The target was a GntR family transcriptional regulator from Micromonosporaceae, possibly a single domain of it: MPKQQYQVLADELKSKIDSGEWPPGTKLPSRSQLCKEYGVSDTVVGKAMMILRATGLTETLEGVGVFVAEPQ

The starting binder was a nanobody, numbered here sequentially along its chain: QVQLQESGGGLVQPGGSLRLSCAASGFTFSDRTMFWVRQAPEKGLEWVSTITRSSDTAYYKDSVKGRFTVSRDNAKNTLYLQMNSLKPEDAAQYYCATIPPDNRGSMYRGQGTQVTVSS

Modelled complex:
């Protein structure tokens, strides 16, 4: 079965984190910027971001932004 | 109990400098990524700078890059922001912040310190 759009996006964003294109501590693009860049809905971005946060790859400063987590 | 206390704000002329400090207690400061955020009147919170827990890497909002320098002294549990070449657009309440240890809930931040830039 083909992957859902949100999983495809989550994998792509994870790849940027893992490769160091987005190093620990950097701020991710906003949800609206991600929607525009990847041509996907806000719902798709929201689900992808939820996966990254739940797996410990990102941390959220509420009202400010999402950041790449430092490895423990 | 986590506590963050900002100080060092004040009134300066455009082109002036200020050094902000943030005293931290109630958590292991050296284990946390630290942030500076700011809020101007009638605006949302805005990210300014990030510094990693080892102090080896810092990031800045584009509009402050080259003018602001974040640093930390883990032995003193203190975060700093050196602000040079200040502009009217930098006027805001400045907060130091960190993310709760389980990546849940709201950020931890202090009461803030006011930076005012006017001729």
């Amino acid at each position: 079965m083909p992957k859902q759009q949100y999983q495809v996006l989550a994998d792509e964003l994870k790849s940027k984190i893992d490769s160091g294109e987005w190093p620990p501590g950097t701020k991710l693009p906003s949800r609206s910027q991600l929607c525009k860049e990847y041509g996907v809905s806000d719902t798709v971005v929201g689900k992808a971001m939820m996966i990254l946060r739940a797996t410990g790859l990102t941390e959220t400063l509420e009202g400010v932004g999402v950041f790449v987590a430092e490895p423990q | 109990q986590v506590q963050l206390q900002e100080s060092g704000g004040g009134l300066v002329q455009p082109g002036g400098s200020l050094r902000l400090s943030c005293a931290a207690s109630g958590f292991t400061f050296s284990d946390r990524t630290m942030f500076w955020v700011r809020q101007a009147p009638e605006k949302g919170l805005e990210w300014v700078s990030t510094i990693t827990r080892s102090s080896d890497t810092a990031y800045y909002k584009d509009s402050v890059k080259g003018r602001f320098t974040v640093s930390r002294d883990n032995a003193k549990n203190t975060l700093y922001l050196q602000m040079n070449s200040l502009k009217p657009e930098d006027a805001a309440q400045y907060y130091c912040a960190t993310i709760p240890p389980d990546n849940r809930g709201s950020m931890y931040r202090g009461q803030g310190t006011q930076v005012t830039v006017s001729s």

The site centred on the target's strand from Thr58 to Leu61 and the neighbouring Val64 and Phe67. Binder residues Phe35, Val37, Leu45, Trp47, Ile99 and Met107 covered its hydrophobic side chains. CDR2 met the target's loops around Gly25 and Glu70, while CDR3 reached the helix bearing target Arg53, not to be confused with the binder's own Arg53.

All structures and outcomes here were computed, and none was measured in an experiment. Each variant was built on and compared with the reference, the best design up to that point.

T50Y/R53M, in CDR2, was predicted to impair binding severely. Binder Thr50 had rested against target Gly25, and binder Arg53 had hydrogen-bonded to target Glu70 and Pro71. The variant could not be placed reliably on the target, and neither change could be blamed alone.

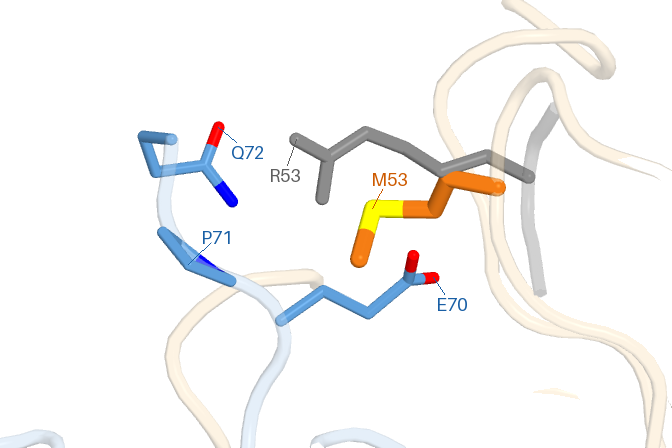
R53M laid onto the earlier design's pose, with the old side chain gray, the new one orange and target Glu70, Pro71 and Gln72 blue. Only one of the repeated predictions is pictured each time, with dashes for its possible hydrogen bonds; the description keeps to bonds found in a majority of the models.

With G105R, in CDR3, predicted affinity rose. Glycine had only grazed target Arg53 and Glu62. The arginine lay against target Arg53 and hydrogen-bonded to it through its own backbone, while binder Asn103 lost its bond to that residue. The added packing apparently outweighed the closeness of two positive charges. This variant became the reference.

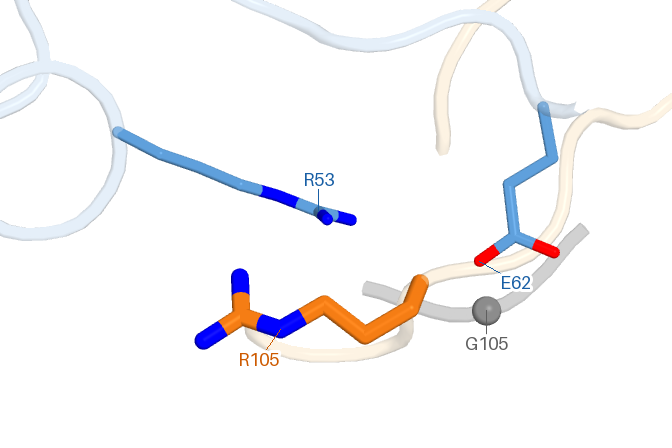
G105R beside target Arg53 and Glu62.

R32Q, in CDR1, was predicted to be deleterious. The arginine had formed a salt bridge with target Glu59, whereas the uncharged glutamine found no lasting partner, suggesting that the charge pair was useful.

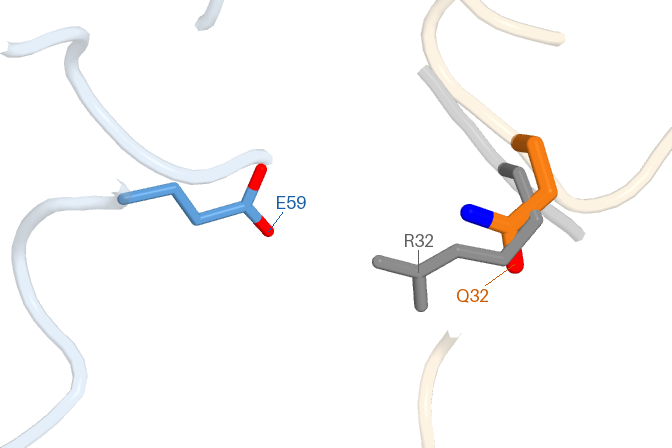
R32Q beside target Glu59.

R53H was inferior by the score. Histidine kept the backbone hydrogen bond to target Glu70, and both it and binder Ser54 added bonds to that glutamate. However, the bond to the backbone of target Pro71 disappeared. Arginine's reach and charge may have mattered more than the new contacts.

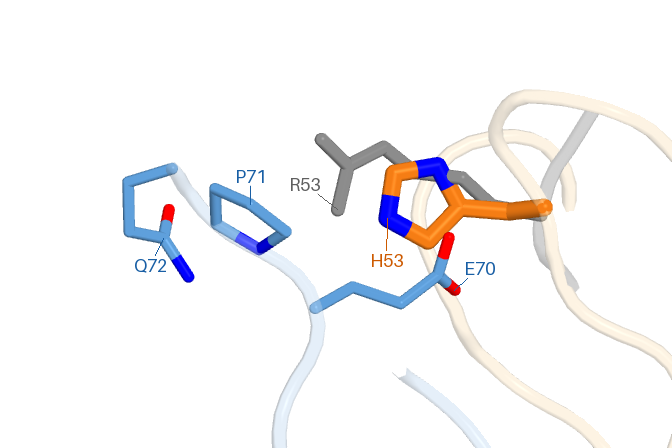
R53H with target Glu70, Pro71 and Gln72.

T52N, in CDR2, made predicted affinity fall sharply. Threonine had sat against target Glu70, which asparagine scarcely reached. The branched threonine may have fitted this spot better, although so small a contact change did not fully explain the drop.

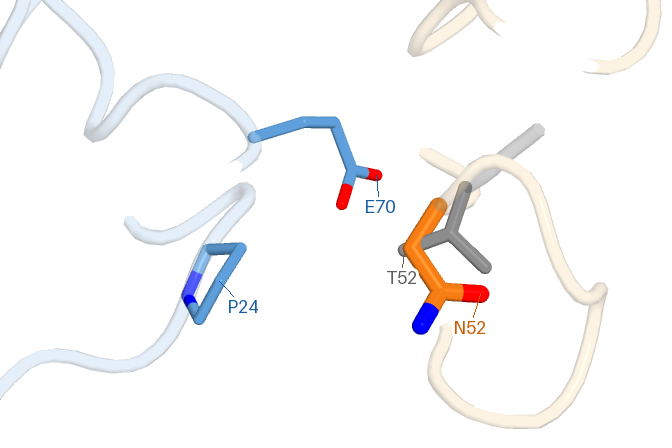
T52N with target Pro24 and Glu70.

T98W, in CDR3, was predicted to be strongly deleterious. Neither residue made steady contact with the target, so the interface offered no explanation. The bulky indole might have disturbed the loop's conformation.

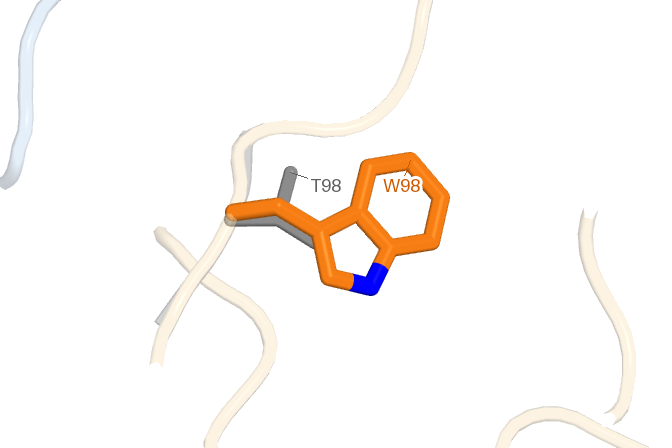
T98W, with no target residue near enough to be drawn.

R53L was predicted to impair binding greatly. Leucine still touched target Glu70, but the hydrogen bonds to Glu70 and Pro71 were gone, as was the packing of binder Thr52. A hydrocarbon side chain seemed poorly suited to this polar edge.

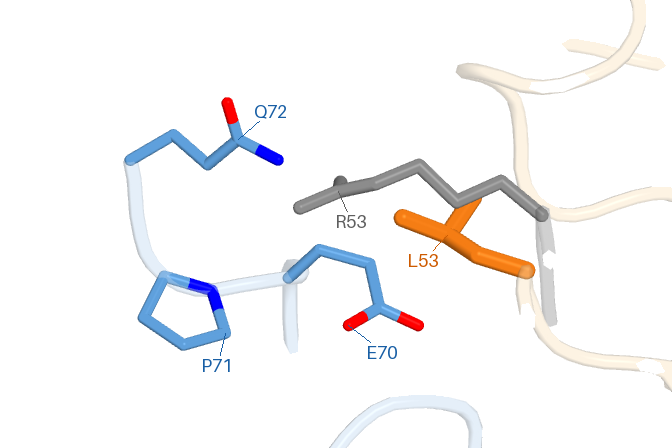
R53L with target Glu70, Pro71 and Gln72.

T57S/I99V was predicted to be beneficial, and both changes were carried forward. Binder position 57, in CDR2, had no stable target contact before or after. In CDR3, the smaller valine preserved the packing against target Glu59 and Leu61, and binder Asn103 regained its bond to target Arg53. A hydrogen bond from binder Thr50 to target Gly25 also replaced one from binder Tyr59 to target Pro24. Valine may have let the loop settle better, but its effect was not isolated.

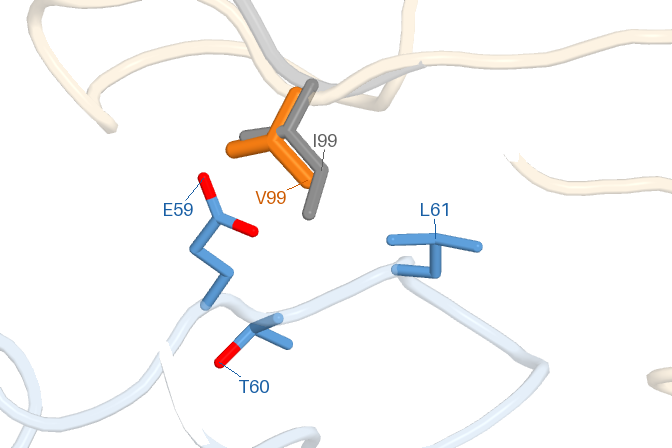
I99V with target Glu59, Thr60 and Leu61.

F35I, in CDR1, was far inferior by the score. The phenylalanine ring had covered target Leu61 and Phe67, and without it no dependable binding arrangement emerged. Isoleucine, though hydrophobic, probably lacked the reach and flat face that this patch required.

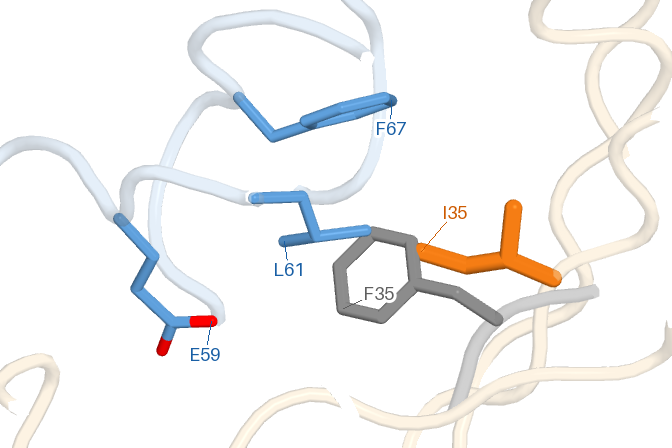
F35I with target Glu59, Leu61 and Phe67.

With V99Y, predicted affinity fell steeply. Tyrosine still lay against target Glu59 and Leu61, but binder Arg32 lost its salt bridge to target Glu59, and binder Asn103 its bond to target Arg53. The large ring plausibly displaced its neighbours.

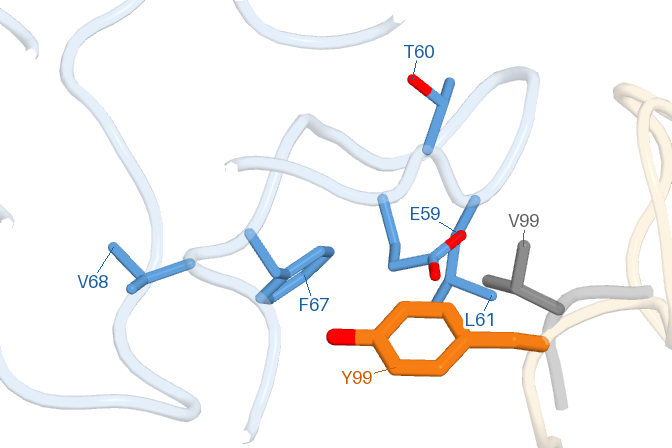
V99Y with target Glu59, Thr60, Leu61, Phe67 and Val68.

R53E was predicted to be highly deleterious. Glutamate retained the backbone bond to target Glu70 but set a negative charge beside it and gave up the bond to target Pro71. Binder Arg32 and Asn103 also lost their polar links. Repulsion probably compounded the loss of arginine's reach.

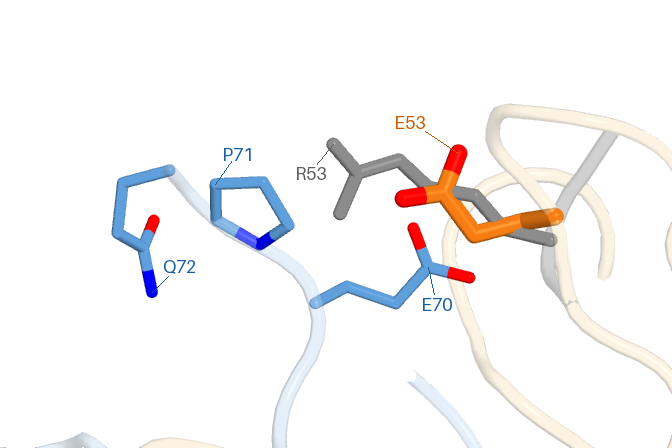
R53E with target Glu70, Pro71 and Gln72.

T50Y/Y59F, in CDR2, was predicted to impair binding severely. Both original residues had lain against target Gly25, with binder Tyr59 also covering target Thr26. The variant yielded no trustworthy model of the complex. Both variants containing T50Y behaved this way, suggesting too little room for a ring, although that change was never made alone.

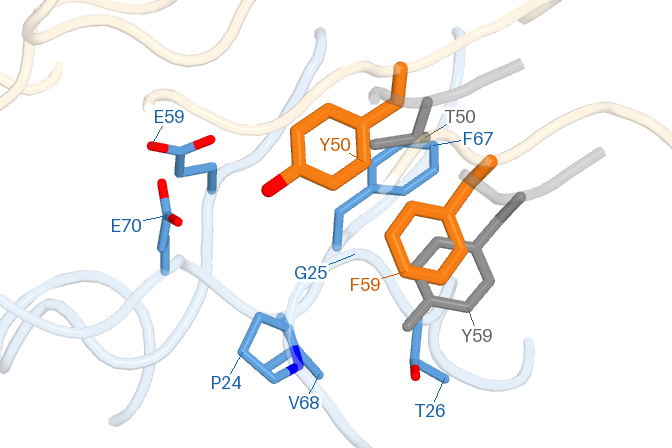
T50Y/Y59F with nearby target residues, including Pro24, Gly25 and Thr26.

T33P/V99I was inferior to the reference by the score. In CDR1, proline lacked the hydroxyl with which Thr33 had bonded to target Glu70, and it only brushed the surface. The restored isoleucine touched target Thr60 as well as Glu59 and Leu61. The missing hydrogen bond was a plausible cause, but undoing I99V could also have contributed.

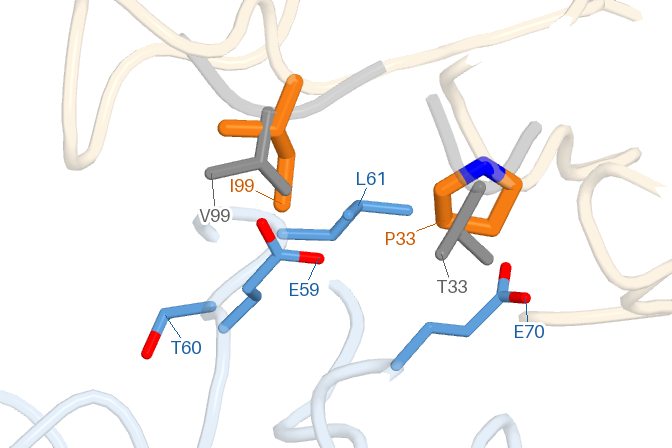
T33P/V99I with target Glu59, Thr60, Leu61 and Glu70.

S106G, in CDR3, was predicted to improve binding. Serine's side-chain hydrogen bond to target Glu62 gave way to backbone-to-backbone bonds with target Thr60 and Glu62. Binder Ala97 also gained contact with target Leu61, and binder Val99 with target Thr60. Glycine, small and flexible, probably let the two main chains approach closely enough to pair. The change joined the reference.

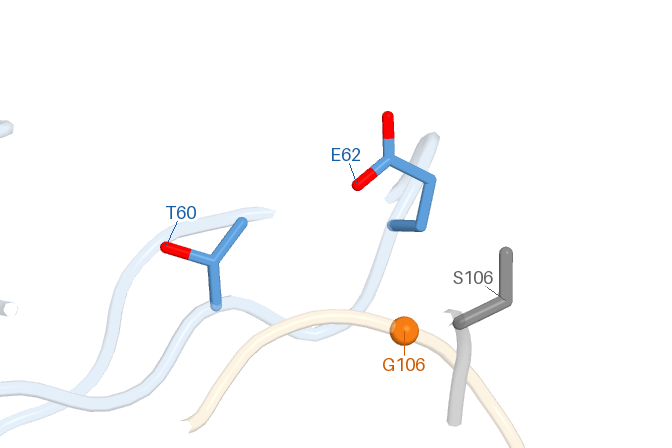
S106G with target Thr60 and Glu62.

R105N was predicted to be neutral, and the reference kept arginine. By now, binder Arg105 formed a salt bridge with target Glu62. Asparagine gave this up but still lay against target Arg53 and Thr60, without the like charge near Arg53. Lost attraction and relieved repulsion may have cancelled, which would make packing the main contribution here.

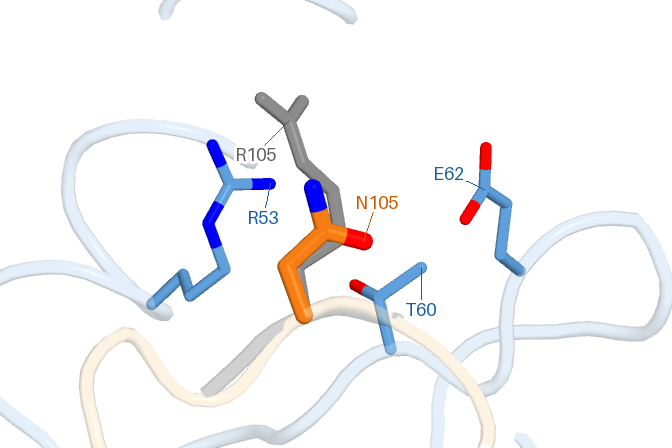
R105N with target Arg53, Thr60 and Glu62.

With M107K, in CDR3, predicted affinity fell. Methionine had rested on target Leu61, whereas lysine merely skimmed target Glu62. A new salt bridge between binder Arg104 and target Glu59 apparently could not make up for the lost hydrophobic cover.

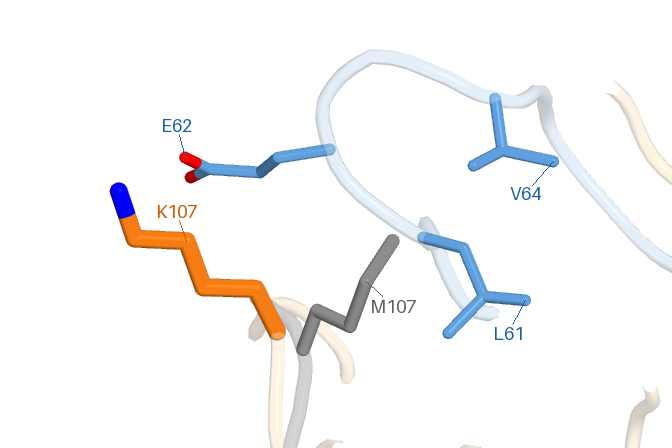
M107K with target Leu61, Glu62 and Val64.

T33Y/R105W was predicted to be strongly deleterious. Tyrosine exchanged threonine's bond to the target Glu70 side chain for bonds to the target backbone at Gly25, Val68 and Glu70. Tryptophan kept arginine's packing but not its salt bridge to target Glu62. Binder Arg53 gained polar contacts, yet binder Thr50 and Thr52 lost their packing. The tyrosine may have crowded CDR2, though the two changes could not be separated.

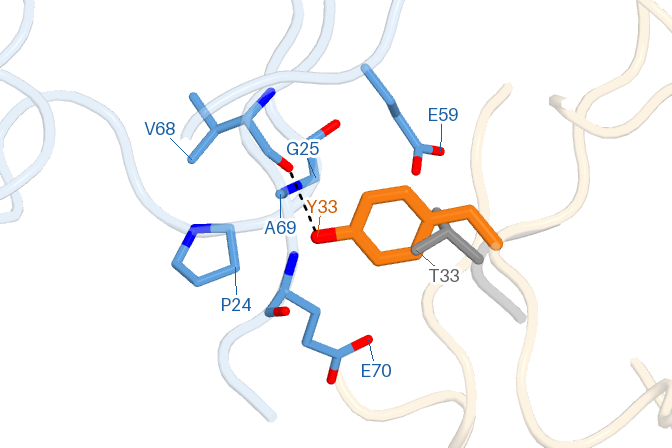
T33Y with nearby target residues, including Gly25, Val68, Ala69 and Glu70.

The best design overall carried T57S/I99V/G105R/S106G and was far superior to the start by the score, with a confidently modelled interface: QVQLQESGGGLVQPGGSLRLSCAASGFTFSDRTMFWVRQAPEKGLEWVSTITRSSDSAYYKDSVKGRFTVSRDNAKNTLYLQMNSLKPEDAAQYYCATVPPDNRRGMYRGQGTQVTVSS

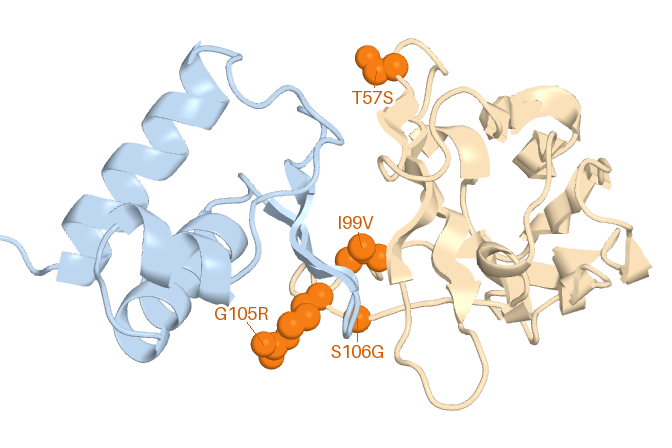
The final complex, with the target pale blue, the binder pale orange and the side chains that differ from the start as orange spheres.

The predictions favored hydrophobic cover for target Leu61 and Phe67, supplied by the binder's aromatic Phe35, flexible Met107 and a compact residue such as Val99. Framework Val37, Leu45 and Trp47 extended this surface but were never varied. In CDR3, glycine was preferred at 106 for backbone pairing, while 105 seemed to need a side chain that could lie against target Arg53, with arginine and asparagine serving about equally. The target's acidic residues were best met by binder Arg32 at Glu59, and by binder Thr52, Arg53 and probably Thr33 around Glu70.

The predictions disfavored replacing either of those two arginines, putting lysine at binder position 107, or placing large rings at 98, 99 and possibly 33 and 50. Extra hydrogen bonds were no guarantee of higher predicted affinity when existing contacts were lost along the way.